The binder, a nanobody, covers a surface of the Alphaproteobacteria virulence factor domain-containing protein where helices and a connecting loop lie beside a set of strands. All structures and effects described here come from a predictive model, and real binding may differ.

Target sequence: MAQKIIVYWRDIPAQILVKQGRKSARRELPAMFMEAIDACAMRIGAKDSDAYMAEWRRTDPVSVTDDLETEADAALTDLVSAYPKERLKTLLANGGSEHD

Starting nanobody: QVQLVESGGGMVQPGGSLRLSCAASGFTSSTPLSSWVRRAPGKGPEWVSTITLYSGYTNYADSVKGRFTISRDNAKNTLYLQMNSLKPEDTALYYCAAFDLLELRFHWGQGTQVTVSS

Modelled complex:
């Protein structure tokens, strides 16, 4: 069995990792996700590296099948579907968080 | 596999300029944050400047504001530091660093020496 981890900045997803032992598959979310994270950092006045870095987090691992590439592709598709432009605009307006 | 290689250091007189480069290779994903850090003789590391992936956020240590400019060229995977109006206290080994999203930590280069003296 493999483990899936998603990397977020606040509530904006950025990257997917699916790993099993020494093997892994990785996917980046589309560029607009990192663009949103950059804009949030600028807008909320995160003025030093420590404050910005403290907002990066990994999810707890979730068990998935050992087809690492298929699981990574499926996770990417699911996340992109879950974050249409309107949701990203709301996150940007809230400084990268789902709620106040 | 991940490699960061700094270049552009050297000896320069006070008031002079240097442009540092850091070539990145072996990253399997975008690096959301890249920094310059320096280590003067006999001192610990001092953060100099940080830039985000799309340059939406830049910041500088007070000691270098107005004199140093960080930039990046994502097509070349290269980070830059333009250093103007150099002072003897800028003498240090300058390291570049790039943030690894999967490990949530920085990778570091070997550094390039900058020496500012008469």
């Amino acid at each position: 069995m493999a483990q899936k981890i998603i990397v977020y900045w606040r509530d904006i997803p950025a990257q997917i990792l699916v790993k099993q032992g020494r093997k892994s598959a990785r996917r980046e979310l589309p560029a607009m996700f990192m663009e949103a994270i950059d804009a949030c950092a600028m807008r909320i006045g995160a003025k030093d590296s420590d404050a910005y870095m403290a907002e990066w987090r990994r999810t707890d691992p979730v068990s998935v099948t050992d087809d690492l590439e298929t699981e990574a592709d499926a996770a990417l598709t699911d996340l992109v579907s879950a974050y249409p432009k309107e949701r990203l605009k709301t996150l940007l307006a809230n400084g990268g968080s789902e709620h106040d | 596999q991940v490699q960061l290689v700094e270049s552009g250091g050297g000896m320069v007189q006070p008031g002079g300029s240097l442009r540092l480069s850091c070539a990145a290779s072996g990253f399997t994903s975008s690096t959301p944050l890249s920094s310059w850090v320096r280590r003067a003789p006999g001192k610990g590391p001092e953060w100099v400047s940080t830039i985000t992936l799309y340059s939406g956020y830049t910041n500088y240590a007070d000691s270098v504001k107005g004199r140093f400019t960080i930039s990046r060229d994502n097509a070349k995977n290269t980070l830059y530091l333009q250093m103007n109006s150099l002072k003897p206290e800028d003498t240090a080994l300058y390291y570049c660093a790039a943030f690894d999203l999967l490990e949530l930590r920085f990778h570091w280069g070997q550094g390039t020496q900058v020496t500012v003296s008469s």

Numbering is sequential along each chain and follows no antibody scheme. Residues belong to the binder unless labelled as the target's. Each design is built on, and compared with, the best one so far, called the reference. The first reference is the starting nanobody, which cannot be placed reliably on the target.

## Design 1

Following Y54N and N59P in CDR2 and F99D in CDR3, the complex is predicted to be less stable. Neither this design nor the reference has a dependable binding mode, so contacts cannot explain the difference. The starting sequence is kept.

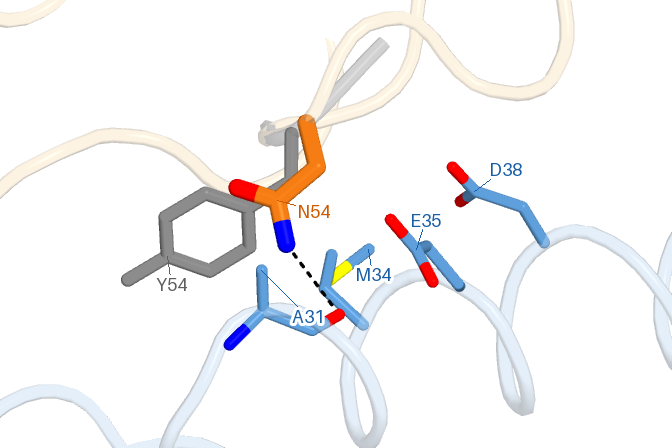
Y54N near target M34, E35 and D38, with the old binder laid onto the new pose, the old side chain gray, the new one orange and target residues blue. In every panel, a dashed line is a polar contact in that particular model; the description keeps to bonds found in a majority of the models.

## Design 2

Predicted binding with S55G in CDR2 and L101I in CDR3 improves. A defined pose emerges, in which the G55 backbone hydrogen-bonds to target D38 and I101 rests against target V7 and W56. Glycine may ease the turn of the loop, and isoleucine may fit the hydrophobic strand surface, but their contributions are not separated. Both carry forward.

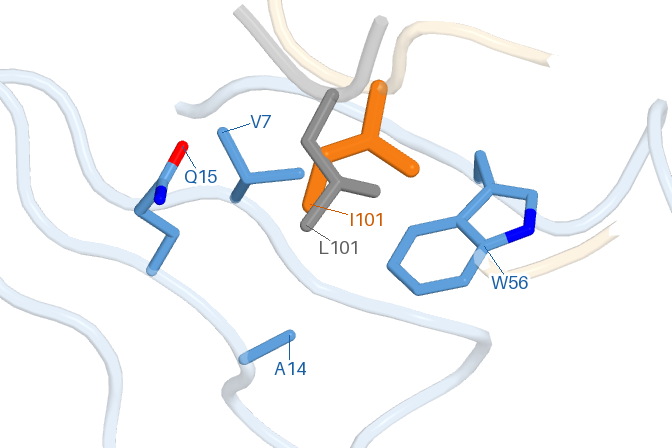
L101I beside target V7, Q15 and W56.

## Design 3

Incorporating L33H, L53F and Y57Q is expected to reduce affinity. In the reference, L33 touches target Y52 and M53, L53 touches target M34, and Y57 hydrogen-bonds to the target backbone from A46 to D48. The variant's placement is uncertain, leaving the responsible mutation unknown.

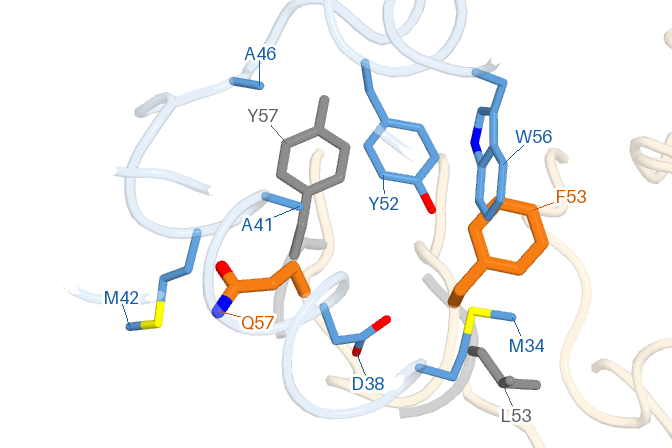
Y57Q and L53F laid onto the earlier pose, near target M34, D38, A46 and Y52.

## Design 4

Following T52S and Y57I, the modelled complex is more stable. S52 preserves the hydrogen bond to target D38, while I57 trades hydrogen bonds with the target loop for nonpolar contact with target A41 and Y52. That packing may account for the gain, although the smaller serine could also contribute. This design becomes the reference.

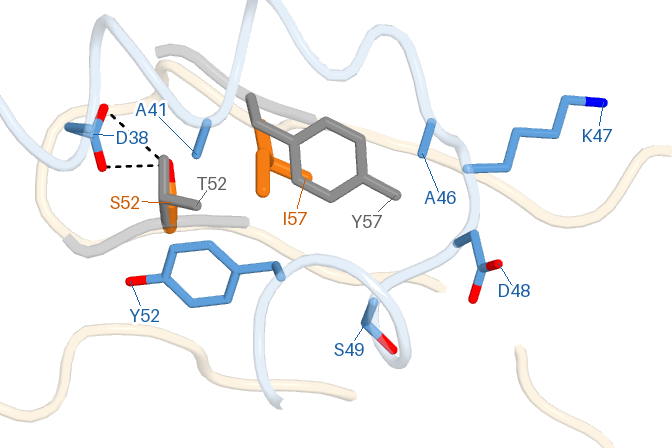
Y57I and T52S with target D38, A41, A46 and Y52.

## Design 5

Computed binding with S30D and I101L worsens sharply, and the pose is no longer well defined. Aspartate replaces a serine that hydrogen-bonds to target E28, possibly setting like charges against each other. Leucine changes the branching of the side chain that meets target V7 and W56. Either could be responsible.

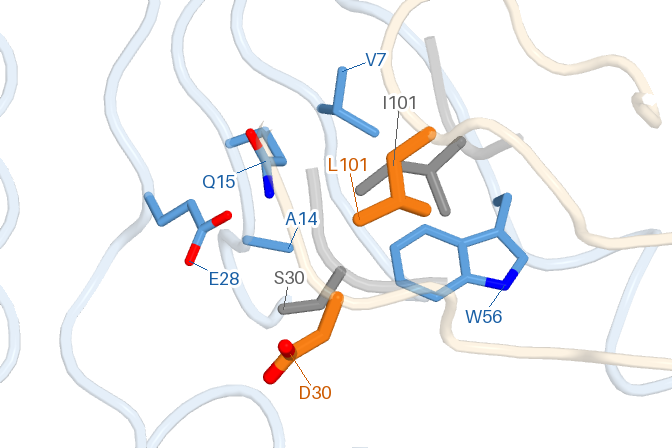
I101L and S30D with target V7, E28 and W56.

## Design 6

Incorporating L53P and I57Y lowers predicted affinity. P53 still touches target M34 but loses the backbone hydrogen bond to target D38, consistent with proline's lack of an amide hydrogen. Y57 keeps the contacts with target A41 and Y52, though it may share the cost.

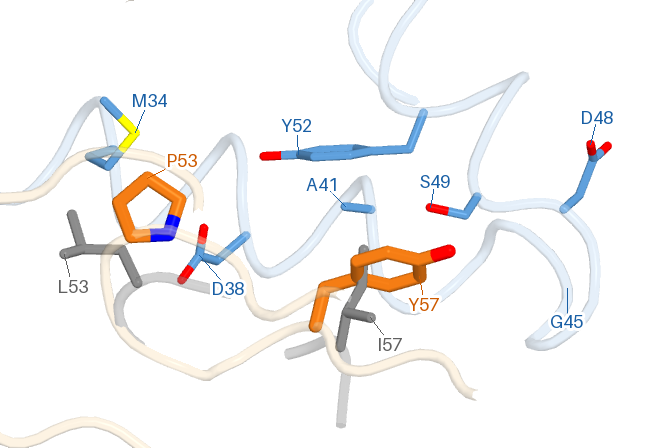
I57Y and L53P with target M34, D38, A41 and Y52.

## Design 7

Following T31D and I57Y, the complex is expected to be less stable. Position 31 has no persistent contact before or after. Y57 leaves target A41 and Y52 for target A46 and S49, while T28 loses its packing against target R26 and L53 its backbone bond to target D38.

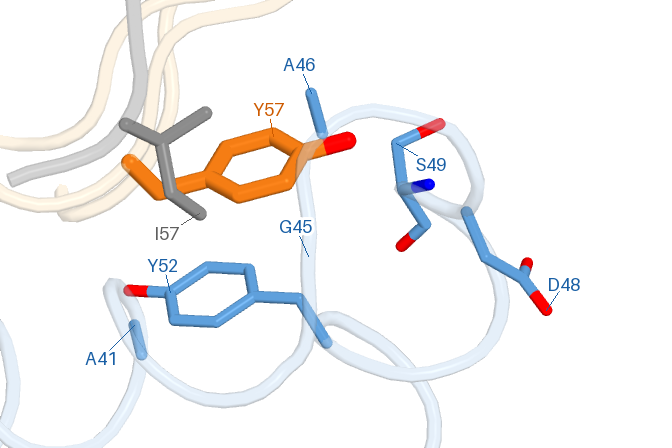
I57Y among target A41, A46, S49 and Y52.

## Design 8

Binding with I57Y alone is predicted to worsen. The tyrosine lies against target A41 and S49 and hydrogen-bonds to the backbone of target K47 and S49, but gives up target Y52. In this setting, the new polar contacts apparently do not repay the lost packing.

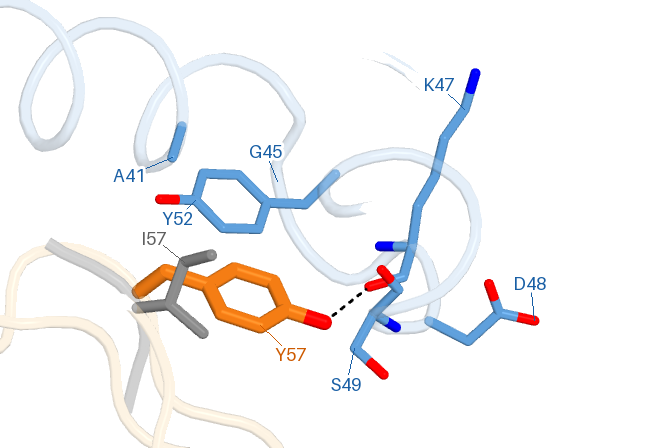
I57Y among target A41, K47, S49 and Y52.

## Design 9

Incorporating S30K, L53S and F106W reduces computed affinity. K30 retains only the backbone bond to target E28. S53 exchanges packing against target M34 for a side-chain hydrogen bond to target D38, while S52 and Y54 lose their bonds to that aspartate. W106, like phenylalanine, touches target M53. The cost cannot be assigned to one mutation.

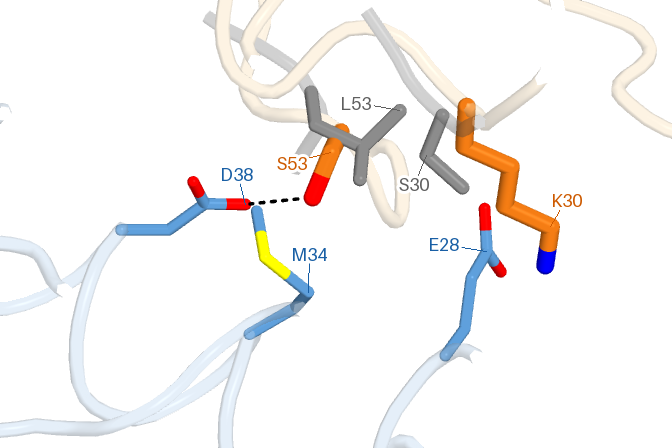
L53S and S30K with target E28, M34 and D38.

## Design 10

Following I57Y and T58I, the predicted complex is less stable. Y57 meets target A46 in place of target A41 and Y52, and neither residue at position 58 engages the target consistently. The result resembles that of I57Y alone.

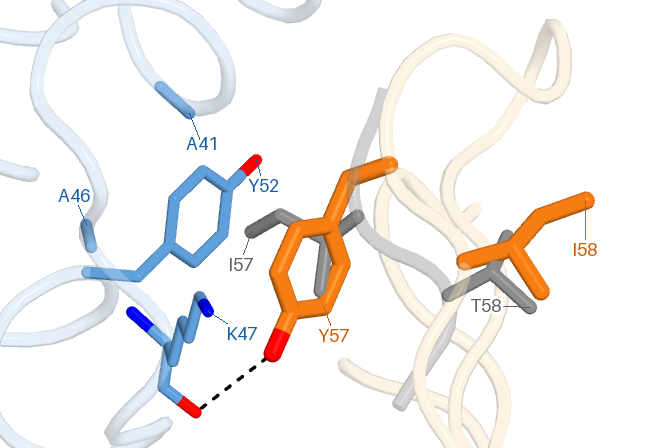
I57Y and T58I near target A41, A46 and Y52.

## Design 11

Modelled binding with L33V in CDR1 worsens. Valine still reaches target Y52 and M53, but the L53 backbone loses its hydrogen bond to target D38. The shorter side chain may alter how the neighbouring CDR2 sits.

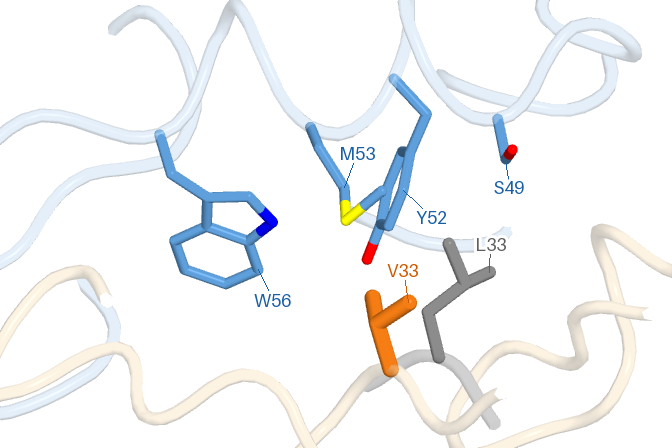
L33V facing target Y52, M53 and W56.

## Design 12

Incorporating S52G and G55I is predicted to reduce affinity. I55 adds contact with target E35, D38 and A39, but G52 has no hydroxyl to offer target D38, and the G56 backbone also loses its bond there. The added packing seems insufficient to offset this. Design 4 remains the reference.

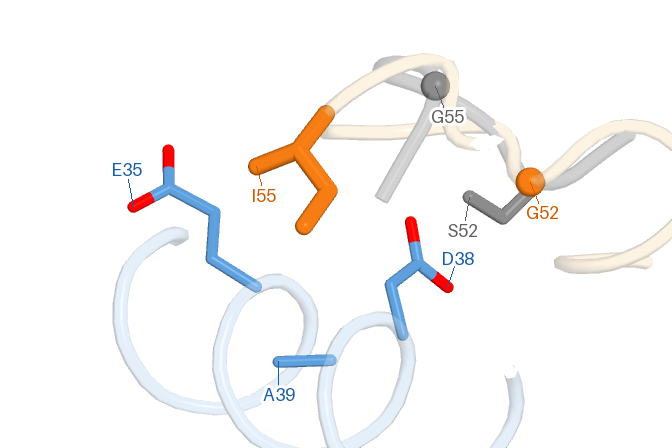
G55I and S52G near target E35, D38 and A39, with the old binder laid onto the new pose.

## Design 13

Following L33V, S34M and I57Y, the complex is predicted to be far more stable. The pose shifts, and Y57 now lies across target D38, A41, M42 and Y52. V33 keeps target Y52 and M53, framework W47 gains target S49, and L53 gains target W56. At target R26, a backbone bond from S29 replaces the contacts of T28.

L33V and I57Y are each unfavourable alone, so their value depends on context. Binder M34 makes no lasting target contact and may reshape the loops from within, but it is not tested separately. All three mutations enter the reference.

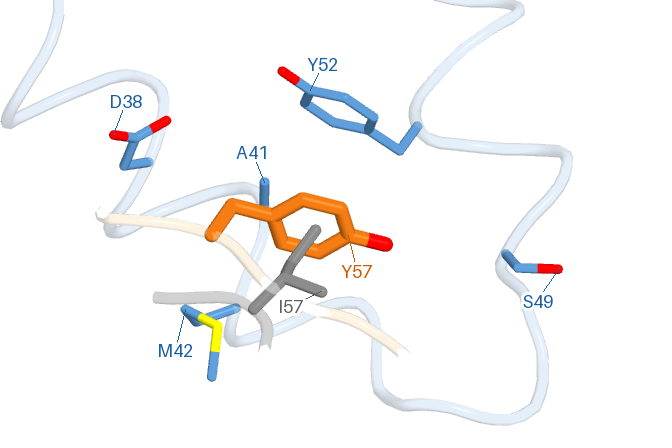
I57Y with target D38, A41, M42 and Y52.

## Design 14

Predicted binding with V33T and I101V worsens greatly. T33 keeps target Y52 and M53 but brings a hydroxyl to that largely nonpolar patch. V101 keeps target V7 and W56 but no longer reaches target Q15. Elsewhere, L53 loses target W56 and Y54 loses its hydrogen bond to target E28. Both mutations may contribute.

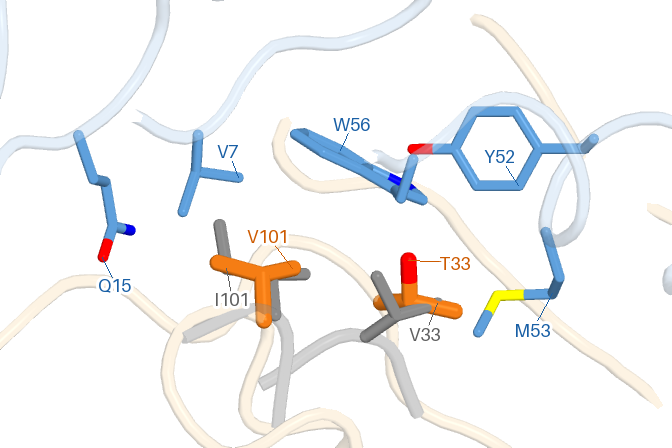
I101V and V33T with target V7, Q15, Y52, M53 and W56.

## Design 15

Incorporating P32A is expected to boost affinity. Neither proline nor alanine holds a target contact, which suggests that removing the rigid ring lets CDR1 settle differently. S30 gains hydrogen bonds to target Q15 and E28, and T31 meets target R26. These apparently outweigh the contacts lost by S29, Y54 and L102, and P32A joins the reference.

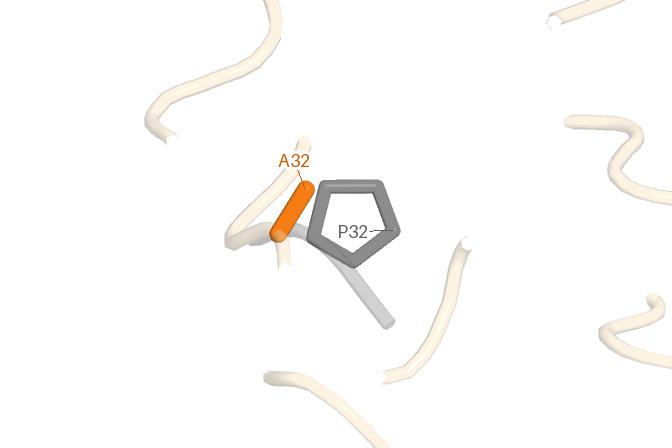
P32A, with no target residue near enough to be drawn.

## Design 16

Following Y57I and E103W, the computed complex is much less stable. I57 touches only target D38, giving up target A41, M42 and Y52, while S52 and G56 lose their bonds to target D38. W103 lies against target L17, K19 and R58 but cannot form glutamate's salt bridges with the latter two. Either loss could be substantial.

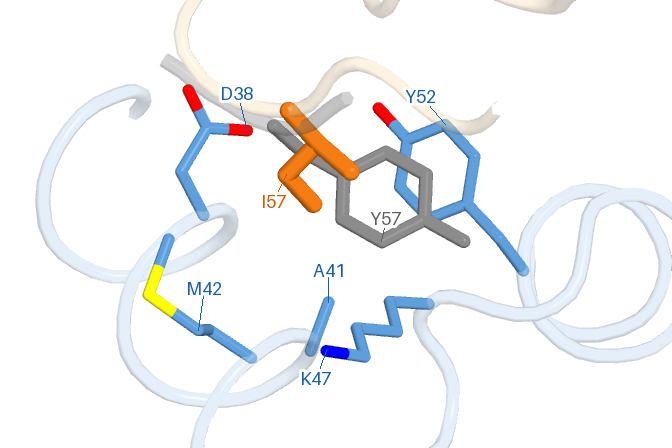
Y57I with target D38, A41, M42 and Y52.

## Design 17

Binding with T58I and I101V is expected to worsen. Position 58 only grazes target M42 in either form, whereas V101 again loses target Q15. The S30 bond to target Q15 and the E103 salt bridge to target K19 also disappear. The contacts point toward I101V without isolating it.

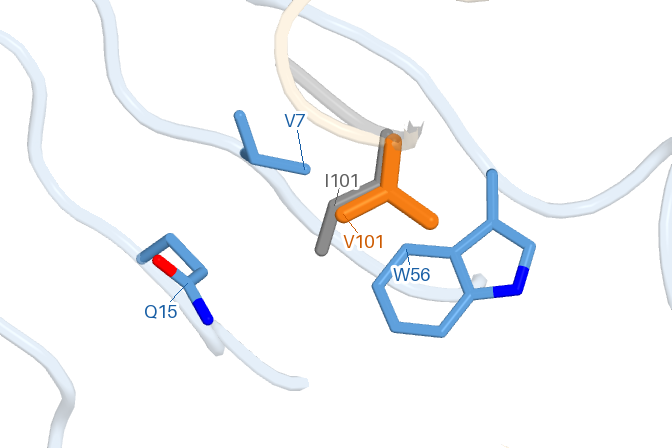
I101V beside target V7, Q15 and W56.

## Design 18

Incorporating T31H and S52A strongly reduces predicted affinity. H31 maintains contact with target R26, but A52 cannot hydrogen-bond to target D38 as serine does. S30 also loses its bond to target Q15, and E103 its salt bridge to target K19. The missing hydroxyl is a plausible cause, though the bulkier histidine may also disturb CDR1.

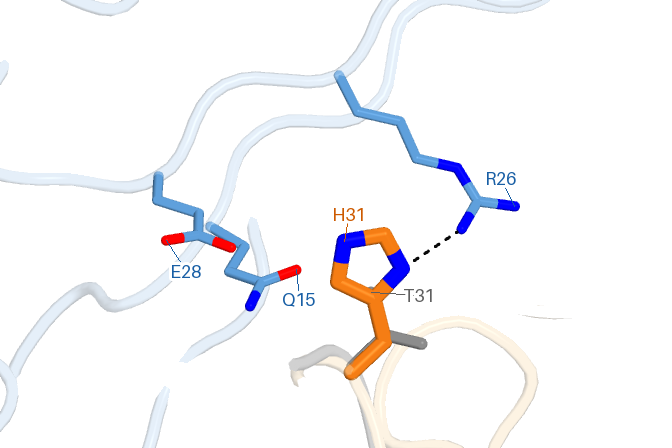
T31H near target Q15, R26 and E28.

## The resulting interface

Design 15 is the best overall, with a confidently modelled interface and far better predicted binding than the start. It carries P32A, L33V, S34M, T52S, S55G and L101I, with position 57 restored to tyrosine.

Final sequence: QVQLVESGGGMVQPGGSLRLSCAASGFTSSTAVMSWVRRAPGKGPEWVSTISLYGGYTNYADSVKGRFTISRDNAKNTLYLQMNSLKPEDTALYYCAAFDILELRFHWGQGTQVTVSS

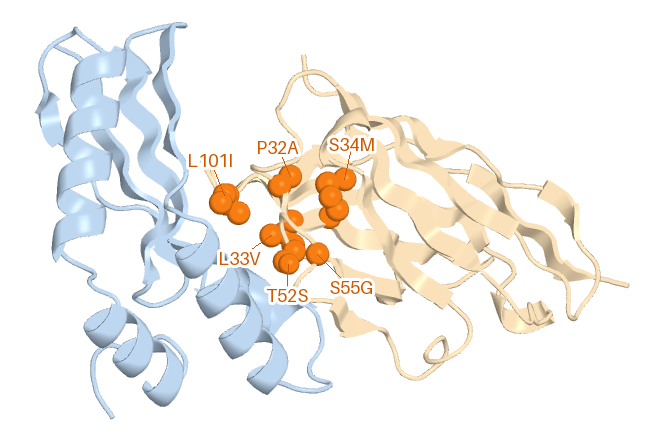
The final complex, with the target pale blue, the binder pale orange and side chains that differ from the start as orange spheres.

The predictions favour a hydrophobic centre, with V33, F99, L104 and F106 covering the patch around target Y52, M53 and W56. Position 101 is best served by isoleucine, which spans target V7, Q15 and W56. Along the helices, they favour a small hydroxyl side chain at 52 and the G56 backbone for bonding to target D38, leucine at 53 against target M34, and W47 and T50 beside target S49. Position 57 needs to pack across target A41 and Y52, which isoleucine does in the earlier pose and tyrosine does alongside binder V33 and M34.

On the strands, the predictions favour complementary polar groups: E103 opposite target K19 and R58, and S30 and Y54 bonding to target E28, supported by alanine at 32. They disfavour designs that remove the hydroxyl at 52 or the charge at 103, shorten 101, put polar residues at 33, or place serine or proline at 53, although these mutations are all seen in combination with others.